Changing a Nanobody's Contacts with a DUF1652 Domain Protein

The target is a DUF1652 domain-containing protein from Pseudomonadaceae, and the binder is a nanobody, numbered sequentially along the chain shown.

Target sequence: MKSLRLPEAFNAIRAYFSPLHFYAAMDSPSTITVTIRDEAGVSCTLDGIPCATSLSHAELFQLIRTVEVHLEAANPGLMDQLARPRMQFDGKKLS

Starting nanobody: EVQLVESGGGLVQAGGSLRLSCVASGIDFSEGLMAWYRQPPGNERDWVATIVGGLILYADSVKGRFTVSRDNAKNTLYLQMNSLEPEDTATYYCWDFLFDIWGQGTLVTVSS

Modelled complex:
Amino acid sequence: MKSLRLPEAFNAIRAYFSPLHFYAAMDSPSTITVTIRDEAGVSCTLDGIPCATSLSHAELFQLIRTVEVHLEAANPGLMDQLARPRMQFDGKKLS
Amino acid sequence: EVQLVESGGGLVQAGGSLRLSCVASGIDFSEGLMAWYRQPPGNERDWVATIVGGLILYADSVKGRFTVSRDNAKNTLYLQMNSLEPEDTATYYCWDFLFDIWGQGTLVTVSS
């Protein structure tokens, strides 16, 4: 069931990637271009990310994981700046 | 290990209120993405609400009646349920996005 429109979904994703800046726009009827930027101006842009104009909660969570995977591959230094612990850290932040 | 334990379920009359708790152990849940789901008898799990940072999203069916909050000092996620209806009868689960883990669930039964 689709329960989220894109602006609402993007707000959740923006909150998830804080303190990084998240920007997104449709680049086709079924894909978005995403930019993640830190306060120093270092940025990473990912295009062609699958995304419908409305999302279920499951699709939102999958979209977040997709952005993470692509960002980690393209610029792991930006991912290291997230405010919350990541899976498979050495345990110092997860305990 | 990381564990989630829900509590606070029970039998309540329609129009009543309950507060559910989800206590996390083995991880600091501050600012993480967590969610409440519910599974009505004989049905699939339905999304109820998500908290991520300071943002809270609700399913349309619970907006205005349910409130999510988080107490970071106690590593506890809450679901305040007001104006309960028989259709809210379900086993309620909390879920953590980072570890993709579920609690055991707590049963809420709303009688008419």
């Amino acid at each position: 069931m689709k329960s989220l429109r894109l602006p609402e979904a993007f707000n959740a994703i923006r909150a998830y990637f804080s303190p990084l800046h998240f920007y997104a726009a449709m680049d086709s009827p079924s894909t978005i271009t995403v930019t993640i930027r830190d306060e120093a101006g270092v940025s990473c842009t990912l295009d062609g990310i699958p995304c419908a104009t409305s999302l279920s909660h499951a699709e939102l969570f999958q979209l977040i994981r997709t952005v993470e995977v692509h960002l980690e591959a393209a610029n792991p230094g930006l991912m290291d700046q997230l405010a919350r612990p990541r899976m498979q850290f050495d345990g110092k932040k997860l305990s | 290990e990381v564990q989630l334990v829900e509590s606070g379920g029970g039998l309540v009359q329609a129009g009543g209120s309950l507060r559910l708790s989800c206590v996390a152990s083995g991880i600091d849940f501050s600012e993480g993405l967590m969610a409440w789901y519910r599974q009505p008898p004989g049905n699939e799990r339905d999304w109820v609400a998500t908290i991520v940072g300071g943002l809270i999203l609700y399913a349309d069916s619970v907006k205005g009646r349910f409130t999510v909050s988080r107490d970071n000092a106690k590593n506890t996620l809450y679901l305040q349920m007001n104006s309960l209806e028989p259709e809210d009868t379900a086993t309620y689960y909390c879920w953590d996005f980072l570890f993709d883990i579920w609690g055991q669930g707590t049963l809420v039964t709303v009688s008419s």

The structures and the effects on binding described here are all computed, presumably sensible estimates rather than laboratory measurements.

The first round made two swaps in the binder, D28V/L57K. D28, in CDR1, had no steady contact with the target. L57, in CDR2, packed against the target's L4 and E8. The predicted effect of D28V/L57K on affinity was strongly detrimental, and the starting design was kept. The model could not settle on a placement for the variant, so its new contacts cannot be read. One likely factor is that lysine brought a charge to a spot where leucine had rested on the greasy L4, though D28V changed too and its share is unknown.

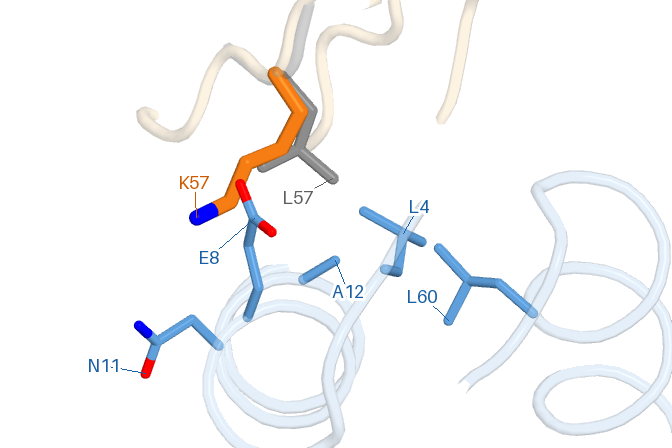
The binder's L57K swap, with the old side chain in gray, the new one in orange and the target's L4, E8, N11, A12 and L60 in blue. Only one of the repeated predictions is pictured each time, with dashes for its possible hydrogen bonds; the description keeps to bonds found in a majority of the models.

The second round changed one CDR1 residue, E31R. E31 had met the target through its backbone, which hydrogen-bonded to the target's R84. With E31R in place, the binder was predicted to bind the target better, and R31 was carried forward. The arginine side chain now hydrogen-bonded to the backbone of the target's S18, although it also sat near R84, a residue of like charge. The gain therefore probably owed more to arginine's length and hydrogen-bonding ability than to any attraction between charges.

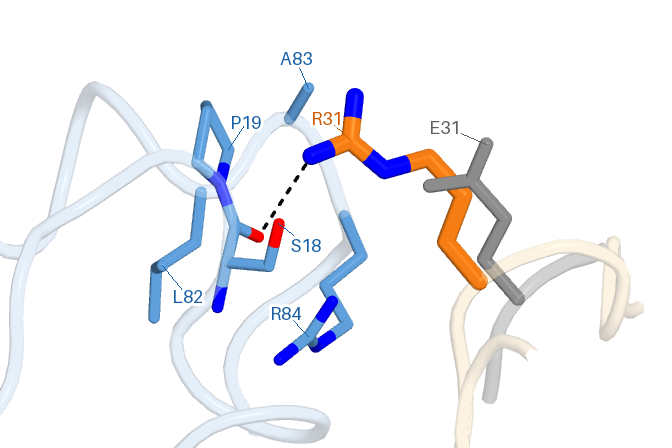
The binder's E31R swap beside the target's S18, P19, L82, A83 and R84.

Next came D100W, in CDR3. D100 made only a light contact with the target's R65, a residue of opposite charge. The model's output for D100W was severely impaired binding to the target, and the best design so far, the one with R31, stayed in place. No reliable placement emerged for the variant. Tryptophan is far bulkier than aspartate and carries no negative charge to set near R65, and either difference may have mattered.

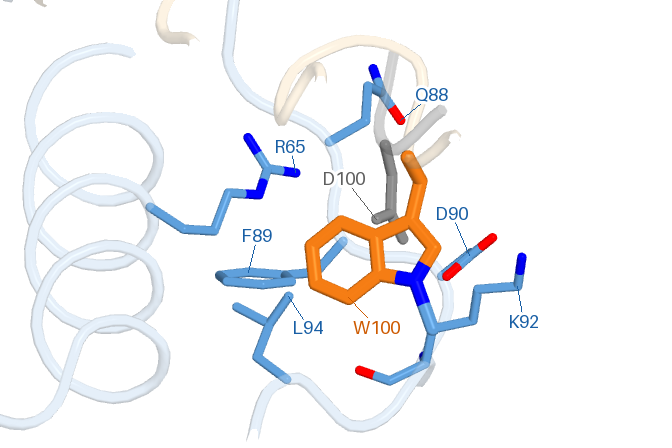
The binder's D100W swap, with the target's R65, Q88, F89, D90, K92 and L94.

The following round paired two CDR2 swaps, V52W/A59D. V52 packed against the target's A12, A15 and Y16, while A59 only grazed K2. V52W/A59D appeared, in the prediction, to impair binding to the target greatly, and neither swap was kept. Again the model gave no dependable placement. Tryptophan is much larger than valine, and a surface lined with small alanines may not have had room for it. Because A59D came along, the fault cannot be pinned on position 52 alone.

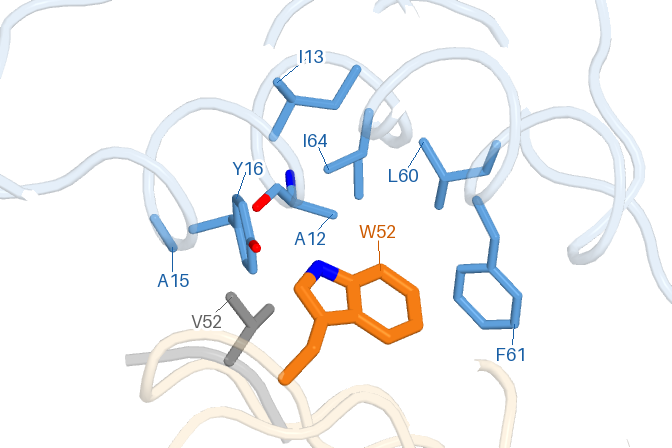
The binder's V52W swap near the target's A12, I13, A15, Y16, L60, F61 and I64.

Position 52 was then changed more gently, in V52L/Y58D. V52 had the same contacts as before, and Y58, also in CDR2, had no steady contact with the target. Predicted engagement of the target by the V52L/Y58D variant waned sharply, and both swaps were dropped. L52 still packed against A12 and Y16 but no longer against A15, and D58 lightly touched K2. The whole pose shifted: L55 lost N11 and L98 lost M87, while the backbones of G26 and D28 gained hydrogen bonds to the backbones of Q88 and R86. Leucine's extra bulk may have disturbed the fit, but Y58D could also have contributed.

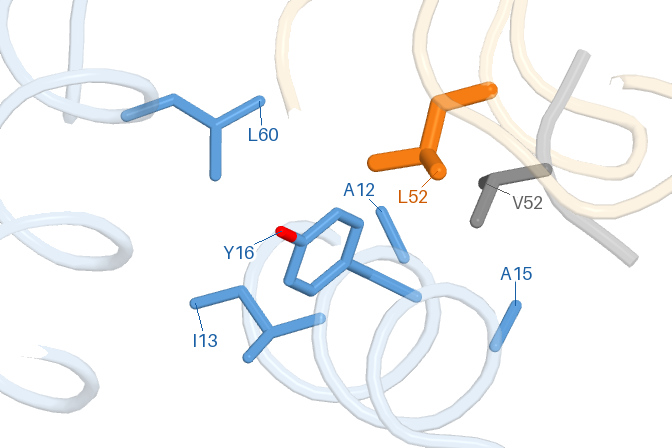
The binder's V52L swap with the target's A12, I13, A15, Y16 and L60.

The next pair was L55V in CDR2 and F99Y in CDR3. L55 packed against the target's N11 and A12, and F99 against M87 and L94. The predicted effect of L55V/F99Y on affinity was beneficial, and both swaps were carried forward. V55 now packed against A15 as well as N11 and A12, while Y99 made only light contact with P85 and M87. A smaller side chain may suit the alanines better, but the two swaps were not tested apart, so neither can claim the gain.

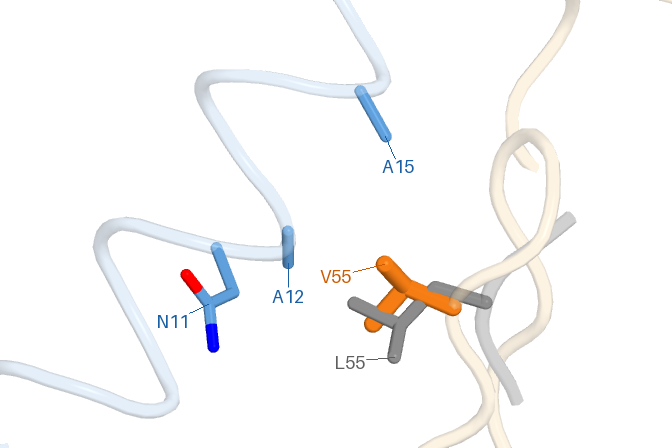
The binder's L55V swap beside the target's N11, A12 and A15.

The round after that tried R31N/L57F. In the best design so far, R31 lightly touched the target's S18, A83 and R84, and L57 packed against L4. With R31N/L57F in place, the binder was predicted to bind the target much worse, and the design was left as it was. The variant had no trustworthy placement. Asparagine is shorter than arginine and uncharged, and phenylalanine is bulkier than leucine; either change could have hurt, and this pairing does not say which.

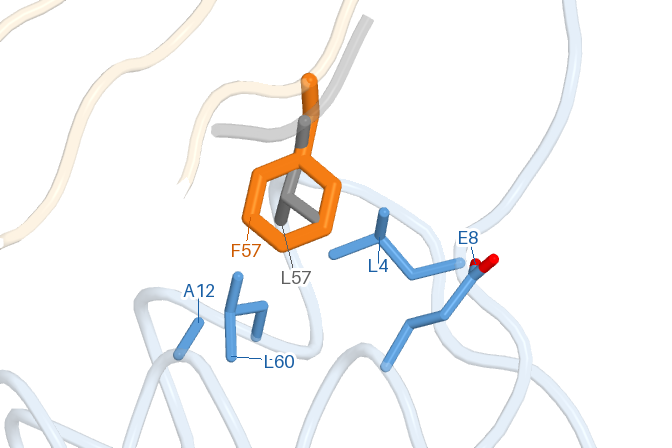
The binder's L57F swap near the target's L4, E8, A12 and L60.

Then came L33Y/L98R, one swap in CDR1 and one in CDR3. L33 packed against the target's Y16 and F61, and L98 against P85 and M87. The model's output for L33Y/L98R was impaired binding to the target, a plain loss rather than a collapse, and the best design so far was unchanged. The new contacts looked rich. Y33 packed against Y16 and I64 and hydrogen-bonded to H57, while R98 hydrogen-bonded to Y16, formed a salt bridge with E68 and still packed against P85. T50 gained a hydrogen bond to H57 but lost its packing against F61, and R31 again lay near the like-charged R84. These contacts do not clearly explain the loss, though they show that more polar contacts need not mean stronger predicted binding.

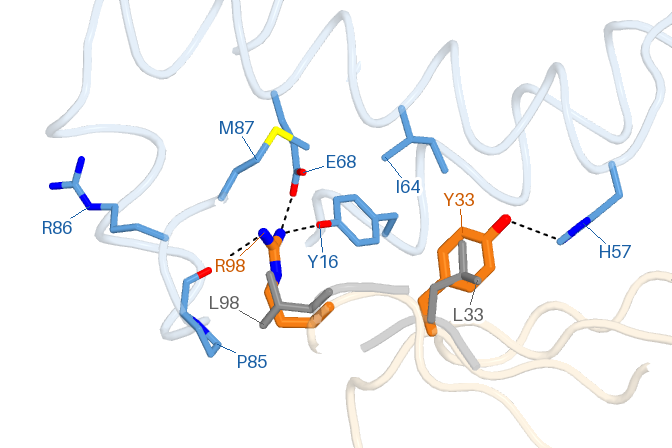
The binder's L98R and L33Y swaps with the target's Y16, H57, I64, E68, P85, R86 and M87.

L57F returned in the next round, this time with F97V in CDR3. L57 still packed against L4, while F97 packed against the target's Y16, F61, I64 and R65. L57F/F97V appeared, in the prediction, to impair binding to the target greatly, and neither swap was adopted. No firm placement was found. Valine is smaller than phenylalanine and has no aromatic ring, so it probably could not fill the same broad patch, but L57F may have added to the damage.

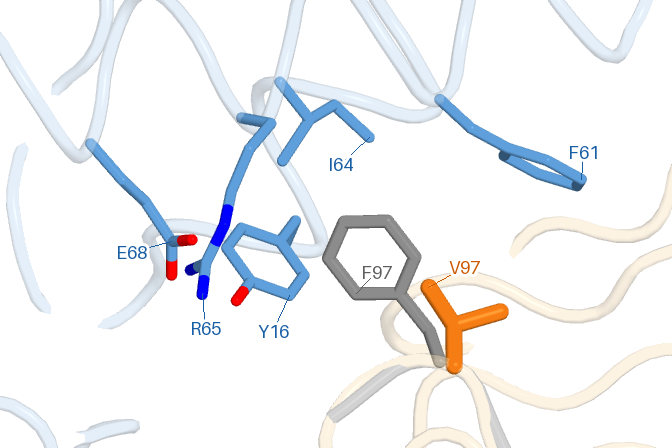
The binder's F97V swap, with the target's Y16, F61, I64, R65 and E68.

The next round combined R31K and Y99I. R31 made light contact with the target's S18, A83 and R84, and Y99 with P85 and M87. Predicted engagement of the target by the R31K/Y99I variant persisted essentially unchanged, so the existing design was retained. K31 packed against P85, I99 had no steady contact, and a shift in the pose cost V55 its packing against N11. Lysine keeps arginine's positive charge and much of its length, which may be why the exchange was tolerated.

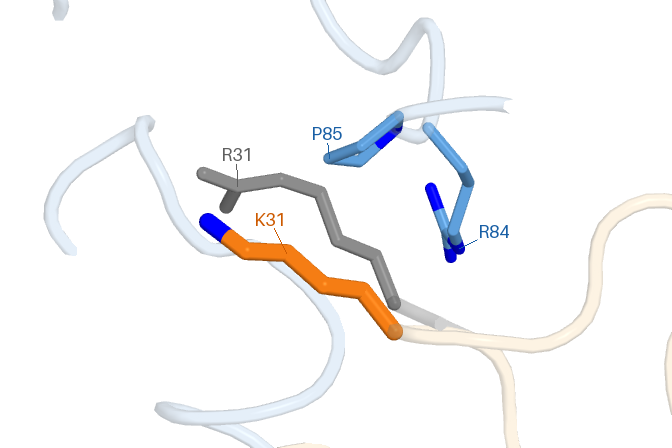
The binder's R31K swap beside the target's R84 and P85.

Two neighbors in CDR3 were changed together next, in F97I/L98I. F97 packed against the target's Y16, F61, I64 and R65, and L98 against P85 and M87. The predicted effect of F97I/L98I on affinity was strongly detrimental, and the best design so far stood. The variant could not be placed with confidence. Isoleucine is greasy but not aromatic, so the loss of the ring at position 97 is a plausible cause, though L98I cannot be excluded.

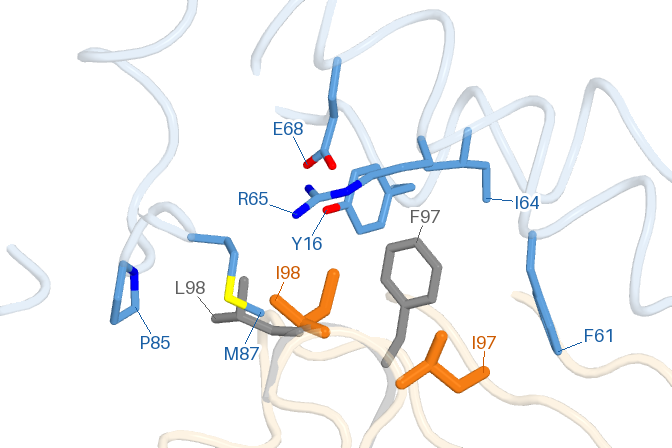
The binder's F97I and L98I swaps near the target's Y16, F61, I64, R65, E68, P85 and M87.

The next round made M34L in CDR1. M34 had no steady contact with the target. With M34L in place, the binder was predicted to bind the target about the same, and M34 was kept. L34 had no steady contact either. Elsewhere, L98 came to pack against Y16 and Y99 against P85, while R31 sat near R84. One greasy residue had replaced another away from the target, so a small effect is unsurprising.

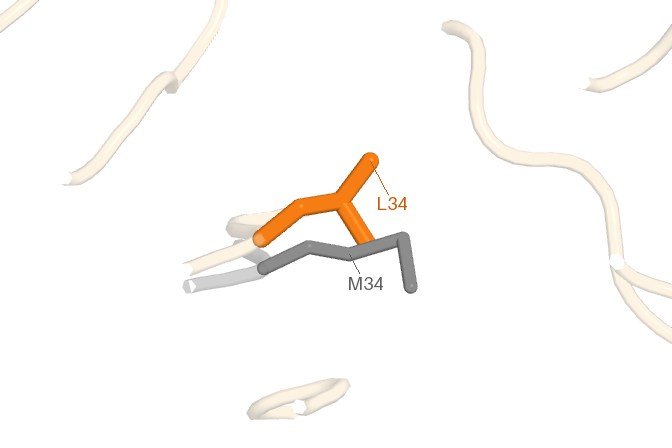
The binder's M34L swap, with no target residue close enough to be drawn.

F29I followed, also in CDR1. F29 had no steady contact with the target. The model's output for F29I was essentially unaltered binding to the target, and F29 stayed. I29 likewise had no steady contact, which fits the absence of any clear effect.

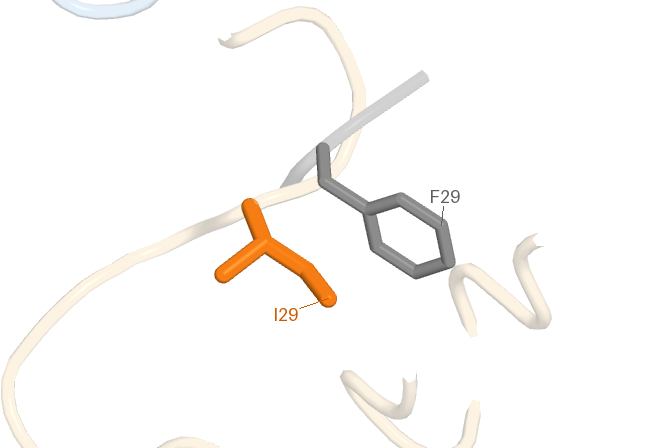
The binder's F29I swap, with no target residue close enough to be drawn.

The next round tested R31S on its own. R31 made its light contact with the target's S18, A83 and R84. R31S appeared, in the prediction, to impair binding to the target greatly, and R31 was kept. S31 packed against R84 alone. Serine is short and uncharged, so it probably could not reach as arginine does.

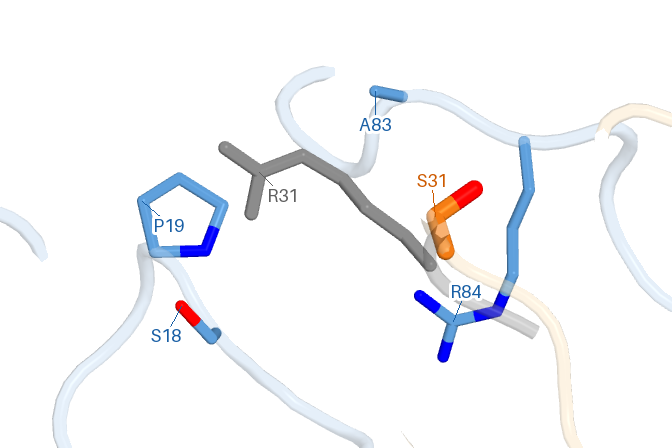
The binder's R31S swap with the target's S18, P19, A83 and R84.

The same position then took a large aromatic residue, in R31W. The starting point was again R31's light contact with S18, A83 and R84. Predicted engagement of the target by the R31W variant waned sharply, and the design did not change. W31 lightly touched A83 and R84 but not S18. Size alone, it seems, does not replace arginine's charge and polarity.

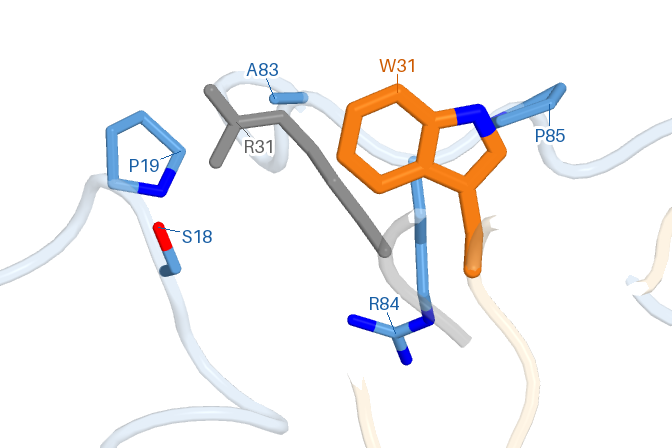
The binder's R31W swap beside the target's S18, P19, A83, R84 and P85.

The next pair was G54D in CDR2 and L98N in CDR3. G54 had no steady contact with the target, and L98 packed against P85 and M87. The predicted effect of G54D/L98N on affinity was beneficial, and both swaps were carried forward. D54 still had no steady contact, while N98 gave up the packing for a hydrogen bond to Y16. That polar contact may have helped, but the swaps were not separated, so the credit remains open.

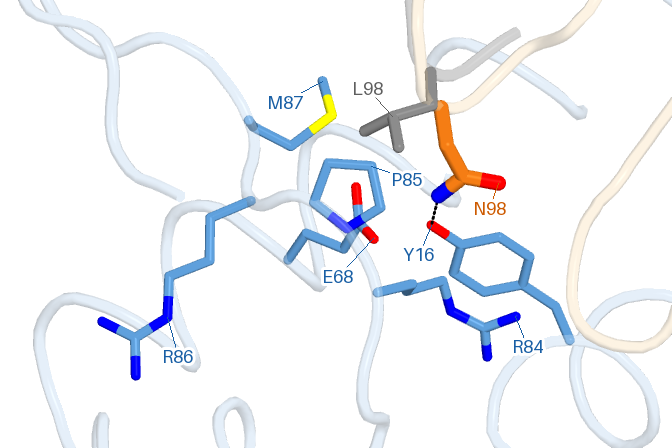
The binder's L98N swap near the target's Y16, E68, R84, P85, R86 and M87.

F97L then changed position 97 alone. F97 packed against the target's Y16, F61, I64 and R65, and its backbone hydrogen-bonded to R65. With F97L in place, the binder was predicted to bind the target worse, and F97 was retained. L97 packed only against F61 and R65, and the backbone hydrogen bond was gone. Leucine is smaller and lacks an aromatic ring, which probably left the patch less well covered.

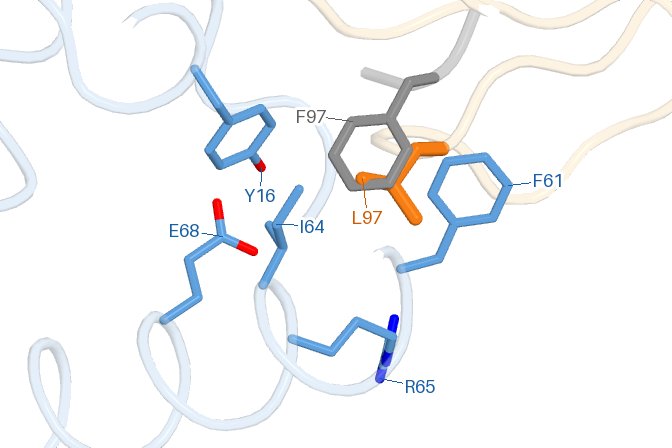
The binder's F97L swap with the target's Y16, F61, I64, R65 and E68.

Y99I was next tried by itself. Y99 packed against the target's P85. The model's output for Y99I was virtually unaltered binding to the target, and Y99 stayed. I99 lightly touched P85 and M87. With such modest contact before and after, this position seems to tolerate either side chain.

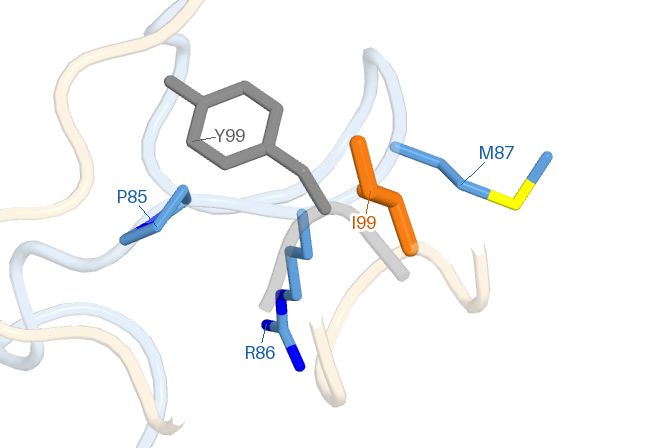
The binder's Y99I swap beside the target's P85, R86 and M87.

Another round joined L33F in CDR1 to F97W in CDR3. L33 packed against the target's Y16 and F61, and F97 had the same packing and backbone hydrogen bond as before. L33F/F97W appeared, in the prediction, to impair binding to the target greatly, and neither swap was kept. F33 packed against Y16, F61 and I64. W97 hydrogen-bonded to Y16 and packed against F61 and R65, but the backbone hydrogen bond to R65 was lost, as were T50's packing against F61 and N98's hydrogen bond to Y16. Tryptophan's extra bulk may have upset the neighboring contacts, though L33F could have played a part.

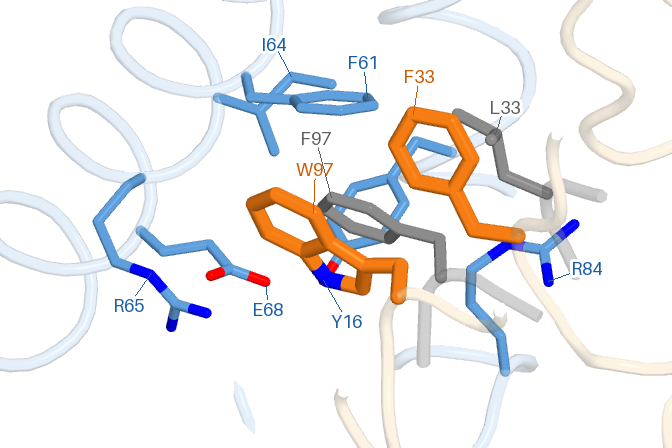
The binder's F97W and L33F swaps, with the target's Y16, F61, I64, R65, E68 and R84.

The overall best was therefore the design carrying E31R, L55V, F99Y, G54D and L98N, predicted to bind far better than the starting nanobody.

Final nanobody: EVQLVESGGGLVQAGGSLRLSCVASGIDFSRGLMAWYRQPPGNERDWVATIVGDVILYADSVKGRFTVSRDNAKNTLYLQMNSLEPEDTATYYCWDFNYDIWGQGTLVTVSS

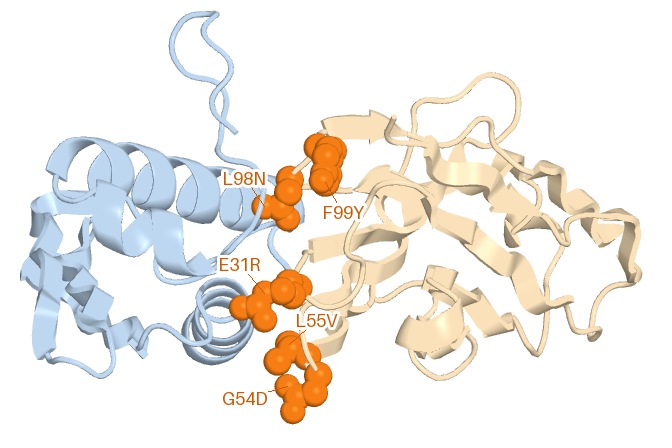
The whole final complex, with the target in pale blue, the binder in pale orange and the side chains that differ from the start as orange spheres.

What this target wants from a binder, as far as the predictions show, is a greasy, well-fitted center with selected polar contacts around it. The clearest demand is at position 97, where the predictions favor phenylalanine against the target's Y16, F61, I64 and R65. Leucine alone was worse there, and valine, isoleucine and tryptophan all appeared in combinations that fared far worse. Nearby, L33 covers Y16 and F61, T50 and W95 pack against F61, and Y37 and W47 pack against H57. Tyrosine and phenylalanine at position 33 were tried only in losing pairs, so leucine is the safer choice there rather than a proven need.

Along the target's N11, A12, A15 and Y16, the predictions favor compact, greasy side chains: valine at 52 and, more tentatively, valine at 55. L57, resting on L4, is best left alone, since lysine and phenylalanine there both came with heavy losses, though always beside another swap.

At position 31, the predictions favor a long, positively charged residue. Arginine improved on glutamate, and lysine held level when paired with Y99I, whereas serine and tryptophan each did great harm alone. At position 98, asparagine's hydrogen bond to Y16 is promising but was never separated from G54D, and arginine's salt bridge there came in a losing pair. Position 99 is forgiving, as are 29 and 34, which do not steadily touch the target. The main things to avoid are a tryptophan in place of D100, a poorer fit at position 97, and added bulk against the alanines.